# Side-chain changes in a minibinder against a predicted nucleotidyltransferase

The target is a predicted nucleotidyltransferase from Pseudomonadota, or possibly one domain of it.

Target sequence: MESSTLYGIPRPAWAKILEVLEQQPKIQGIRLFGSRAKGNFRPGSDIDLCIDAEALSLSEKFALETALDDLLLPWKVDLAVWQMIDQPALKEHIERVGIELDKNGDRFIF

Starting binder: SKEMQEVLELMKETESYFAQVKNTKDPEIKAILEELKAEYRKLSFFVYMYDLTEEEEKAIKAGLKTILAILKIIAPIVAAQQ

Co-folded model of the target and the binder:
């Protein structure tokens, strides 16, 4: 039977994160990157997420970050917005290692 | 287990009380809340990540009850300030 964790994060924690992101209709895609995407994470490593959201404002990004912080999860969710990234090396990293998460009505965790 | 079910229920209740007081502007209450949140995250990490013994579940439950008791004192104070 399938693991109770995905990329080292329990499924109930993923559900809370994705529920927050789902409330923002401008999000068209979600990718996991960083150590969890590469497979060299520690149990306490951050959850590095990049969202694809072309028209997202800075105030909307801050609202998402606040909502994620309000979940009181034991991991920090590090939220990047694809269209706001200025560093080419970070974009190249995300393209190379990024793992698309299902953002449709059927969450891949459930 | 019965102990784990009680832990999960206490976590939901504790998070609900955190939500009730999150918008406080009182700096002393905000400082207390940051300490309580840090402790809550430590307890929740154990619940999320480990298969706990019954003894560990009881210890976590006691920690959650302490956090919740303090939040129940704070909540009416915050409500009166708004």

All structures and outcomes here are computed rather than measured, so real binding may differ.

## Candidate 1: Y40M+F45I

Predicted annotation for Y40M+F45I: strongly affinity-reducing against the starting design, our first baseline. Both changes sit in binder helix 2. Met40 still rests against target Leu72, as Tyr40 does. Phe45 covers target Pro43, Pro74 and Trp75, whereas Ile45 reaches only Pro74. Aromatic rings stack well on proline and tryptophan, so losing this one is a plausible cost, although neighbouring contacts also shift.

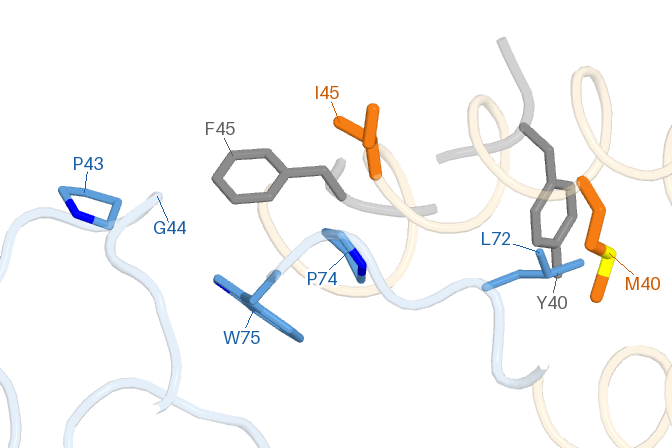
F45I and Y40M near target Pro43, Leu72, Pro74 and Trp75, with old side chains gray, new ones orange and target residues blue. Throughout, dashed lines are the polar contacts of just the one model drawn; the text goes by what most predictions agree on, which may be fewer bonds.

## Candidate 2: K37H+M49Q

Summary for K37H+M49Q: a large predicted setback. In the baseline's helix 2, Lys37 lies against target Leu72, and Met49 against target Pro10 and Trp75. The variant cannot be placed reliably. Histidine lacks lysine's long aliphatic stem and glutamine is more polar than methionine, so either could weaken nonpolar packing.

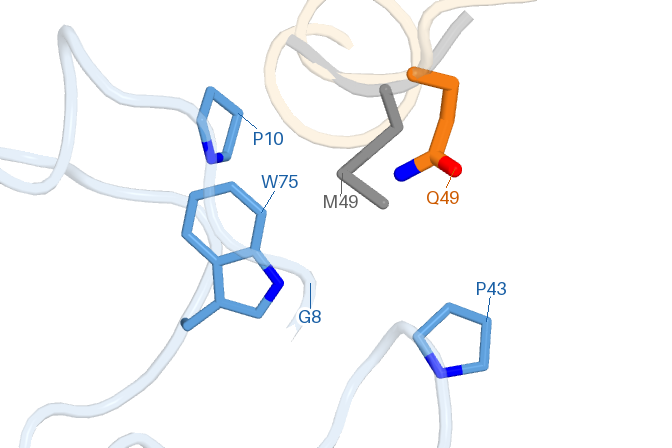
M49Q beside target Pro10, Pro43 and Trp75.

## Candidate 3: Y40Q+F45L

Y40Q+F45L is expected to make a much looser binder than the baseline. It removes the helix 2 rings that meet target Leu72 and the Pro43, Pro74 and Trp75 patch, and no convincing complex emerges. Leucine is still hydrophobic, so shape may matter at binder position 45, but the polar Gln40 could equally be responsible.

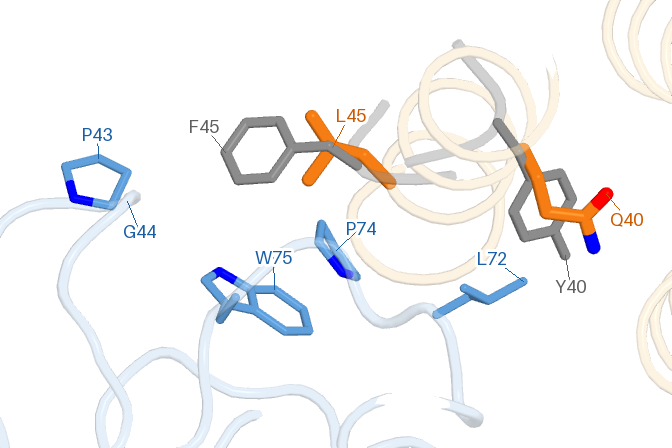
F45L and Y40Q near target Pro43, Leu72, Pro74 and Trp75.

## Candidate 4: S44A+Y48F

The modelled interaction of the S44A+Y48F variant loses strength against the baseline. Position 44 in helix 2 only grazes the target as either residue. Binder Phe48 keeps the tyrosine's packing with target Pro10, Ala13, Leu73, Pro74 and Trp75, but loses the hydrogen bond to target Lys16. That points to the missing hydroxyl, without excluding S44A.

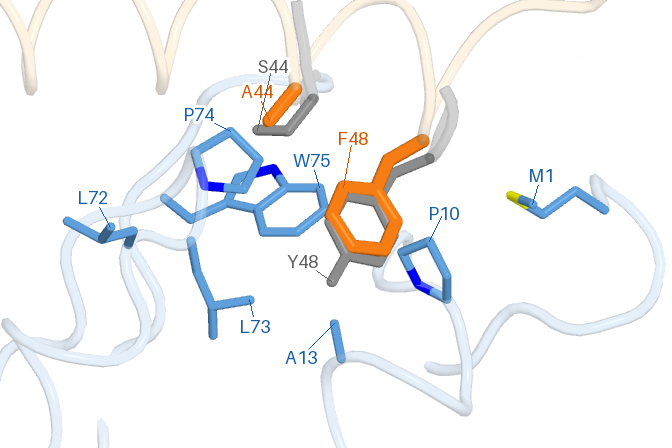
Y48F and S44A with target Pro10, Ala13 and Leu72 through Trp75.

## Candidate 5: E15W+R41T

With E15W+R41T, computed binding comes out far weaker than for the baseline. Glu15 in binder helix 1 pairs with target Lys16, while Arg41 in helix 2 stretches over target Leu72, Leu73 and Pro74. Tryptophan cannot form that salt bridge and threonine has little reach. Either might matter, but the new contacts are too uncertain to interpret.

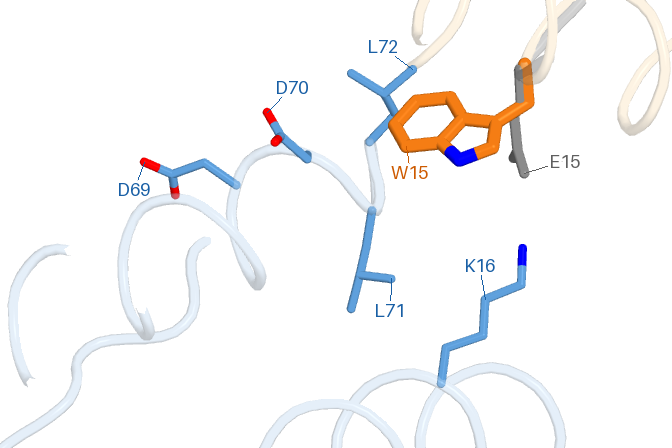
E15W overlaid on the baseline's pose, near target Lys16, Leu71 and Leu72.

## Candidate 6: R41L+E56Q

Predicted annotation for R41L+E56Q: affinity-enhancing. Binder Leu41 keeps only target Leu72 among the arginine's partners, a reasonable hydrophobic match. Position 56, in helix 3, has no stable target contact before or after. Elsewhere, binder Lys22 adds packing against target Asp70, while Tyr40 leaves target Leu72. These contacts do not clearly explain the gain. Both changes carry forward as the new baseline.

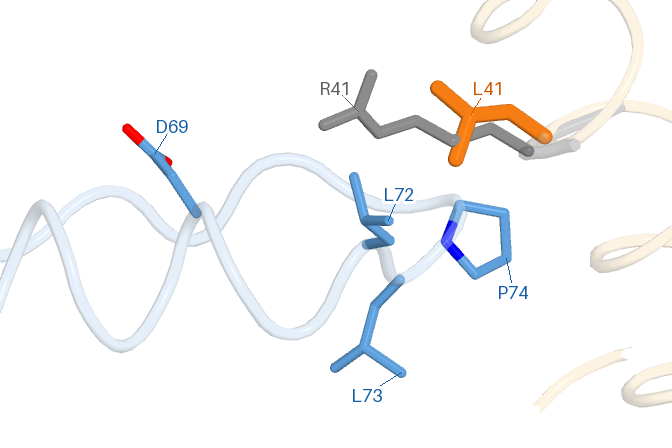
R41L beside target Asp69, Leu72, Leu73 and Pro74.

## Candidate 7: K22E+D51N

Summary for K22E+D51N: a major computed setback. Lys22 in binder helix 1 forms a salt bridge with target Asp70, and the binder's loop residue Asp51 touches target Glu2. The variant has no dependable binding geometry. Repulsion between the new glutamate and target Asp70 is the natural suspect, though the changes are not separated.

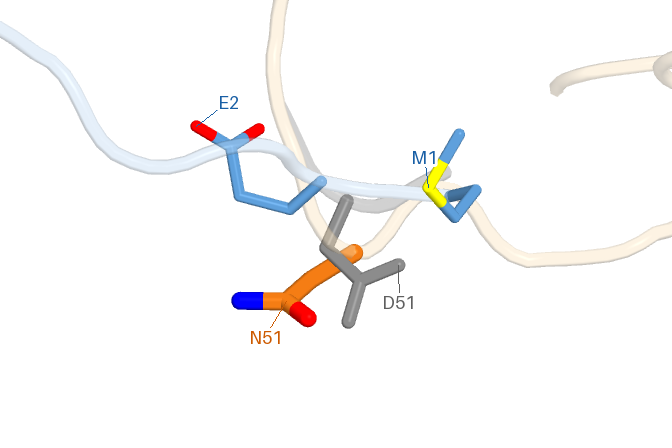
D51N superimposed on the baseline's pose, beside target Met1 and Glu2.

## Candidate 8: S44V+Y50W

S44V+Y50W is predicted to leave the binder far looser than the baseline. Ser44 in helix 2 only brushes target Leu72 and Pro74, as loop residue Tyr50 does target Met1 and Glu2. Both replacements are bulkier, and the variant's placement is uncertain. Crowding is possible, but such light contacts explain little.

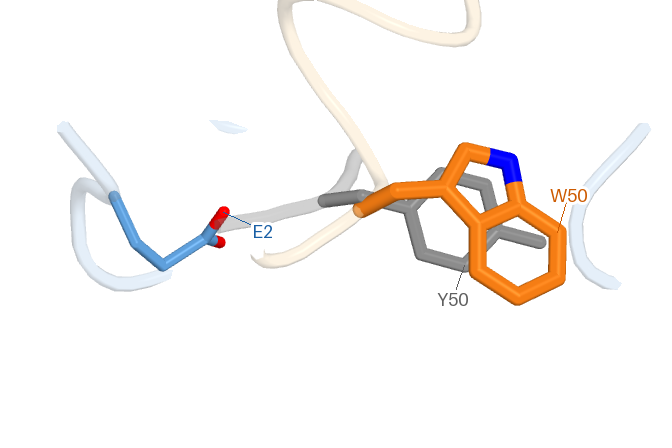
Y50W laid onto the baseline's pose, next to target Glu2.

## Candidate 9: K22H+Y48F

The predicted interaction of the K22H+Y48F variant loses a great deal of strength against the baseline. No trustworthy complex results. Histidine is shorter than lysine and mostly neutral, making it a poor partner for target Asp70, and Phe48 lacks the hydroxyl for bonding to target Lys16. The binder probably gives up polar anchors on both helices.

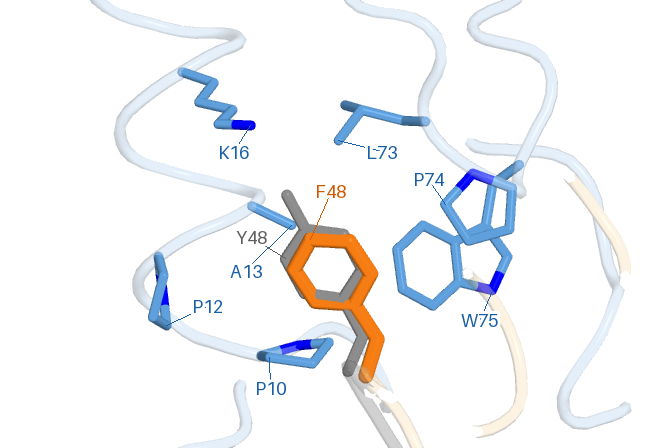
Y48F among target Pro10, Ala13, Lys16, Leu73, Pro74 and Trp75.

## Candidate 10: F18Y+F45I

With F18Y+F45I, modelled binding comes out much weaker than for the baseline. Phe18 in binder helix 1 leans on target Leu72, where an added hydroxyl may be hard to accommodate. Ile45 again removes the ring facing target Pro43, Pro74 and Trp75. Without a reliable structure for the variant, both explanations remain open.

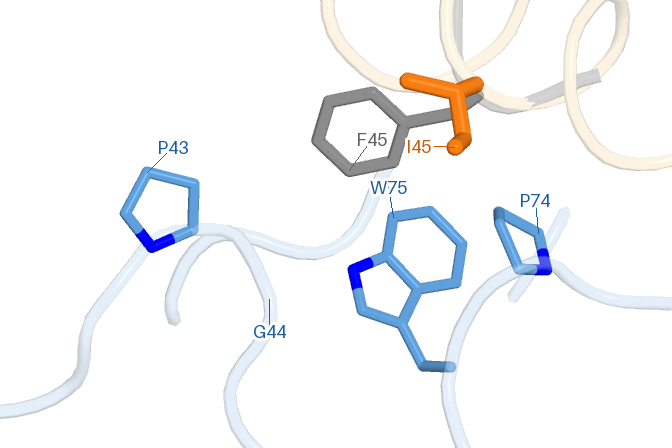
F45I facing target Pro43, Gly44, Pro74 and Trp75.

## Candidate 11: E15W+M49Q

Computed annotation for E15W+M49Q: sharply affinity-reducing. In this baseline, Glu15 lies against target Leu72, and Met49 against target Pro10 and Trp75. The variant finds no well-defined position, perhaps because of bulk at 15 or polarity at 49. Each change has fared badly in another pairing, which is suggestive but isolates neither.

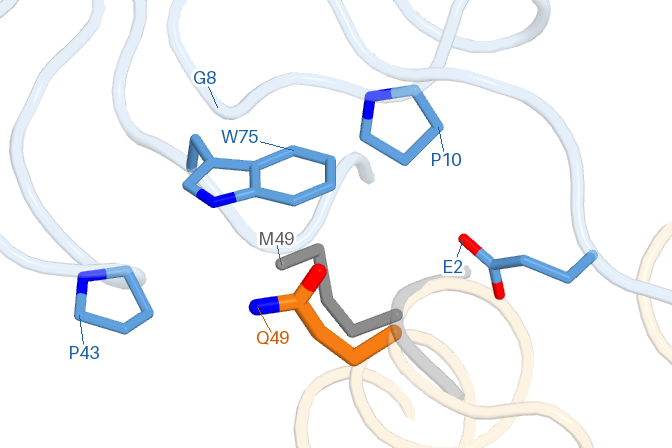
M49Q overlaid on the baseline's pose, near target Pro10, Pro43 and Trp75.

## Candidate 12: L41R+D51Y

Summary for L41R+D51Y: a predicted improvement. Where binder Leu41 meets only target Leu72, the restored arginine spans Leu72, Leu73 and Pro74, hydrogen bonds to the Leu73 backbone and forms a salt bridge with target Asp69. In the binder's loop, Tyr51 touches target Glu2 as Asp51 does, presumably without the like-charge repulsion.

Binder Glu15 trades target Leu72 for its salt bridge with Lys16, Tyr40 returns to target Leu72, and Lys22 keeps only its salt bridge with target Asp70. Since the start already has Arg41 and candidate 6 improves without it, arginine alone is an unlikely explanation. This becomes the baseline, with E56Q retained.

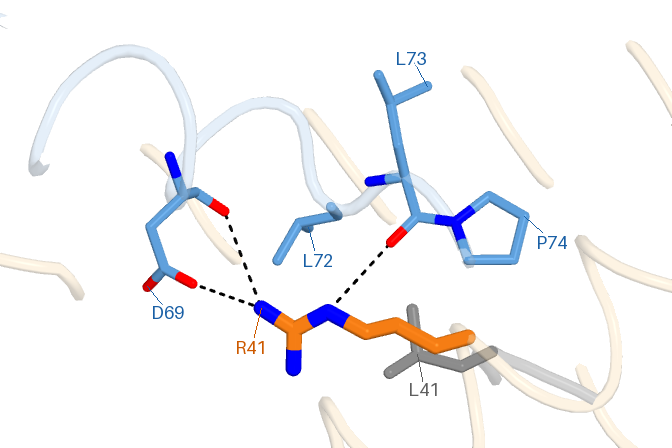
L41R alongside target Asp69, Leu72, Leu73 and Pro74.

## Candidate 13: K37R+F45M

K37R+F45M is expected to give a far looser binder than the baseline. Binder Arg37 preserves the lysine's contact with target Leu72, but Met45 holds only target Pro74, releasing Pro43 and Trp75. Binder Arg41 also loses target Asp69 and Pro74. A flexible chain seems a poor substitute for the flat ring, though K37R may contribute.

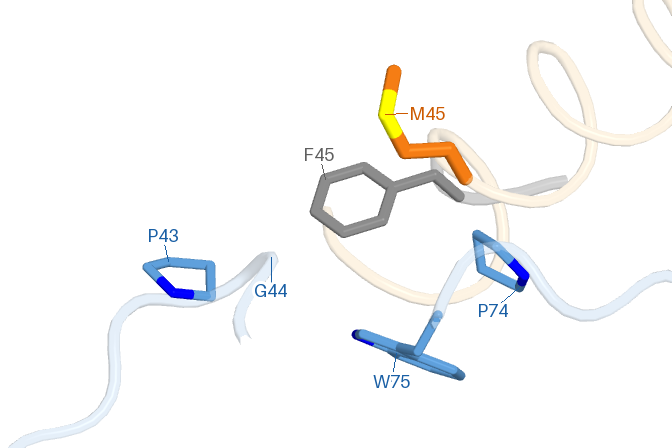
F45M opposite target Pro43, Gly44, Pro74 and Trp75.

## Candidate 14: K22Q+Y50I

The computed interaction of the K22Q+Y50I variant loses strength against the baseline. The binder's neutral Gln22 only skims target Asp70, ending the salt bridge. Ile50 loses the backbone hydrogen bond that Tyr50 makes with target Met1, perhaps because its branched side chain reshapes the loop. Binder Arg41 and Phe45 also shed some packing, so the cost may be spread out.

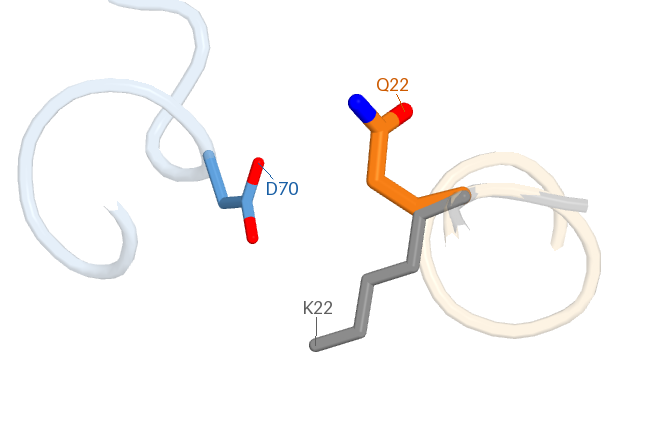
K22Q next to target Asp70.

## Candidate 15: F45M+Y48H

With F45M+Y48H, predicted binding comes out far weaker than for the baseline. Both original helix 2 rings meet target Pro74 and Trp75, and Tyr48 also reaches target Met1, Pro10, Ala13, Lys16 and Leu73. The variant lacks a credible bound arrangement. Methionine and the smaller, more polar histidine probably cannot cover this broad, mostly nonpolar surface.

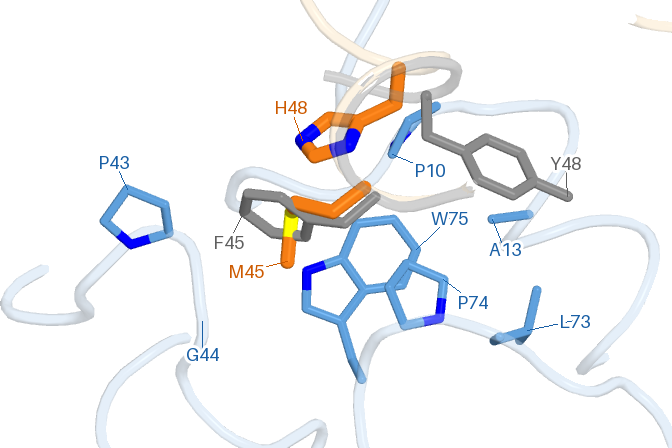
Y48H and F45M with target Pro10, Ala13, Pro43, Pro74 and Trp75.

## Candidate 16: E15Q+V47I

Predicted annotation for E15Q+V47I: affinity-reducing. Binder Gln15 exchanges the salt bridge with target Lys16 for a hydrogen bond to the backbone of target Leu71. Ile47 in helix 2 keeps valine's backbone hydrogen bond with target Met1, while binder Arg41 loses target Asp69 and Pro74. The missing charge pairs are a plausible cause.

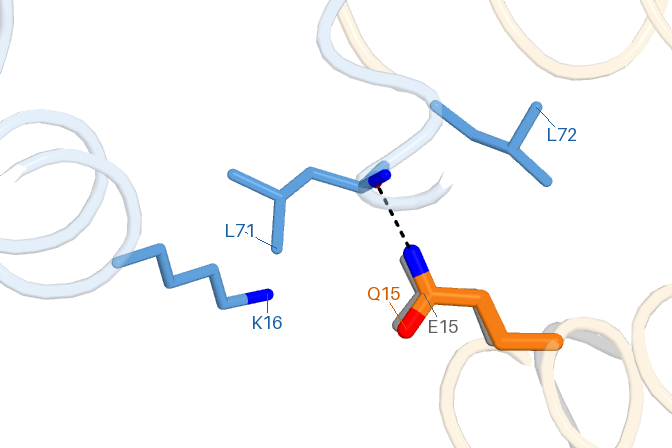
E15Q near target Lys16, Leu71 and Leu72.

## The best design and what the target wants

Candidate 12 is the best overall. It differs from the start by D51Y+E56Q and is predicted to be far better, with a confidently modelled interface.

Final binder: SKEMQEVLELMKETESYFAQVKNTKDPEIKAILEELKAEYRKLSFFVYMYYLTEEQEKAIKAGLKTILAILKIIAPIVAAQQ

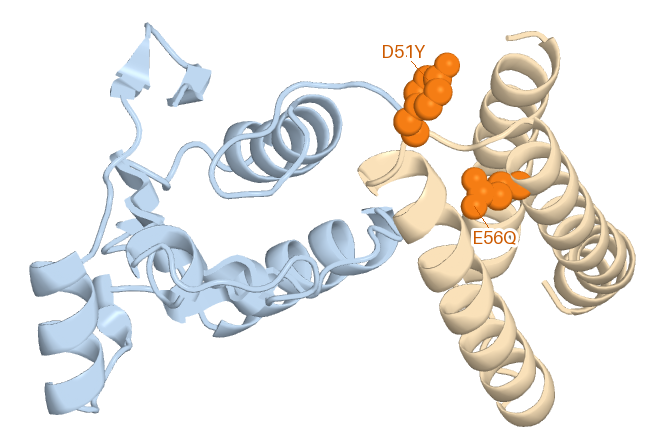
The final complex, with the target pale blue, the binder pale orange and side chains that differ from the start as orange spheres.

Because changes come in pairs, preferences at single positions are inferences. The predictions favor a hydrophobic core of binder Phe45, Tyr48 and Met49 over target Pro10, Pro43, Pro74 and Trp75, with the tyrosine also hydrogen bonding to target Lys16. Binder Phe18, Lys37, Tyr40 and Arg41 surround target Leu72 with rings and long aliphatic stems, and leucine also appears workable at 41.

Around that core, they favor complementary charges: binder Glu15, Lys22 and Arg41 opposite target Lys16, Asp70 and Asp69, respectively. At the target's N-terminus, the favored design has backbone hydrogen bonds from Val47 and Tyr50 to target Met1, and a neutral Tyr51 beside target Glu2. The predictions argue against non-aromatic residues at binder position 45, losing the hydroxyl at 48, a polar residue at 49, removing or reversing the charges at 15 and 22, and enlarging 44 and 50 together.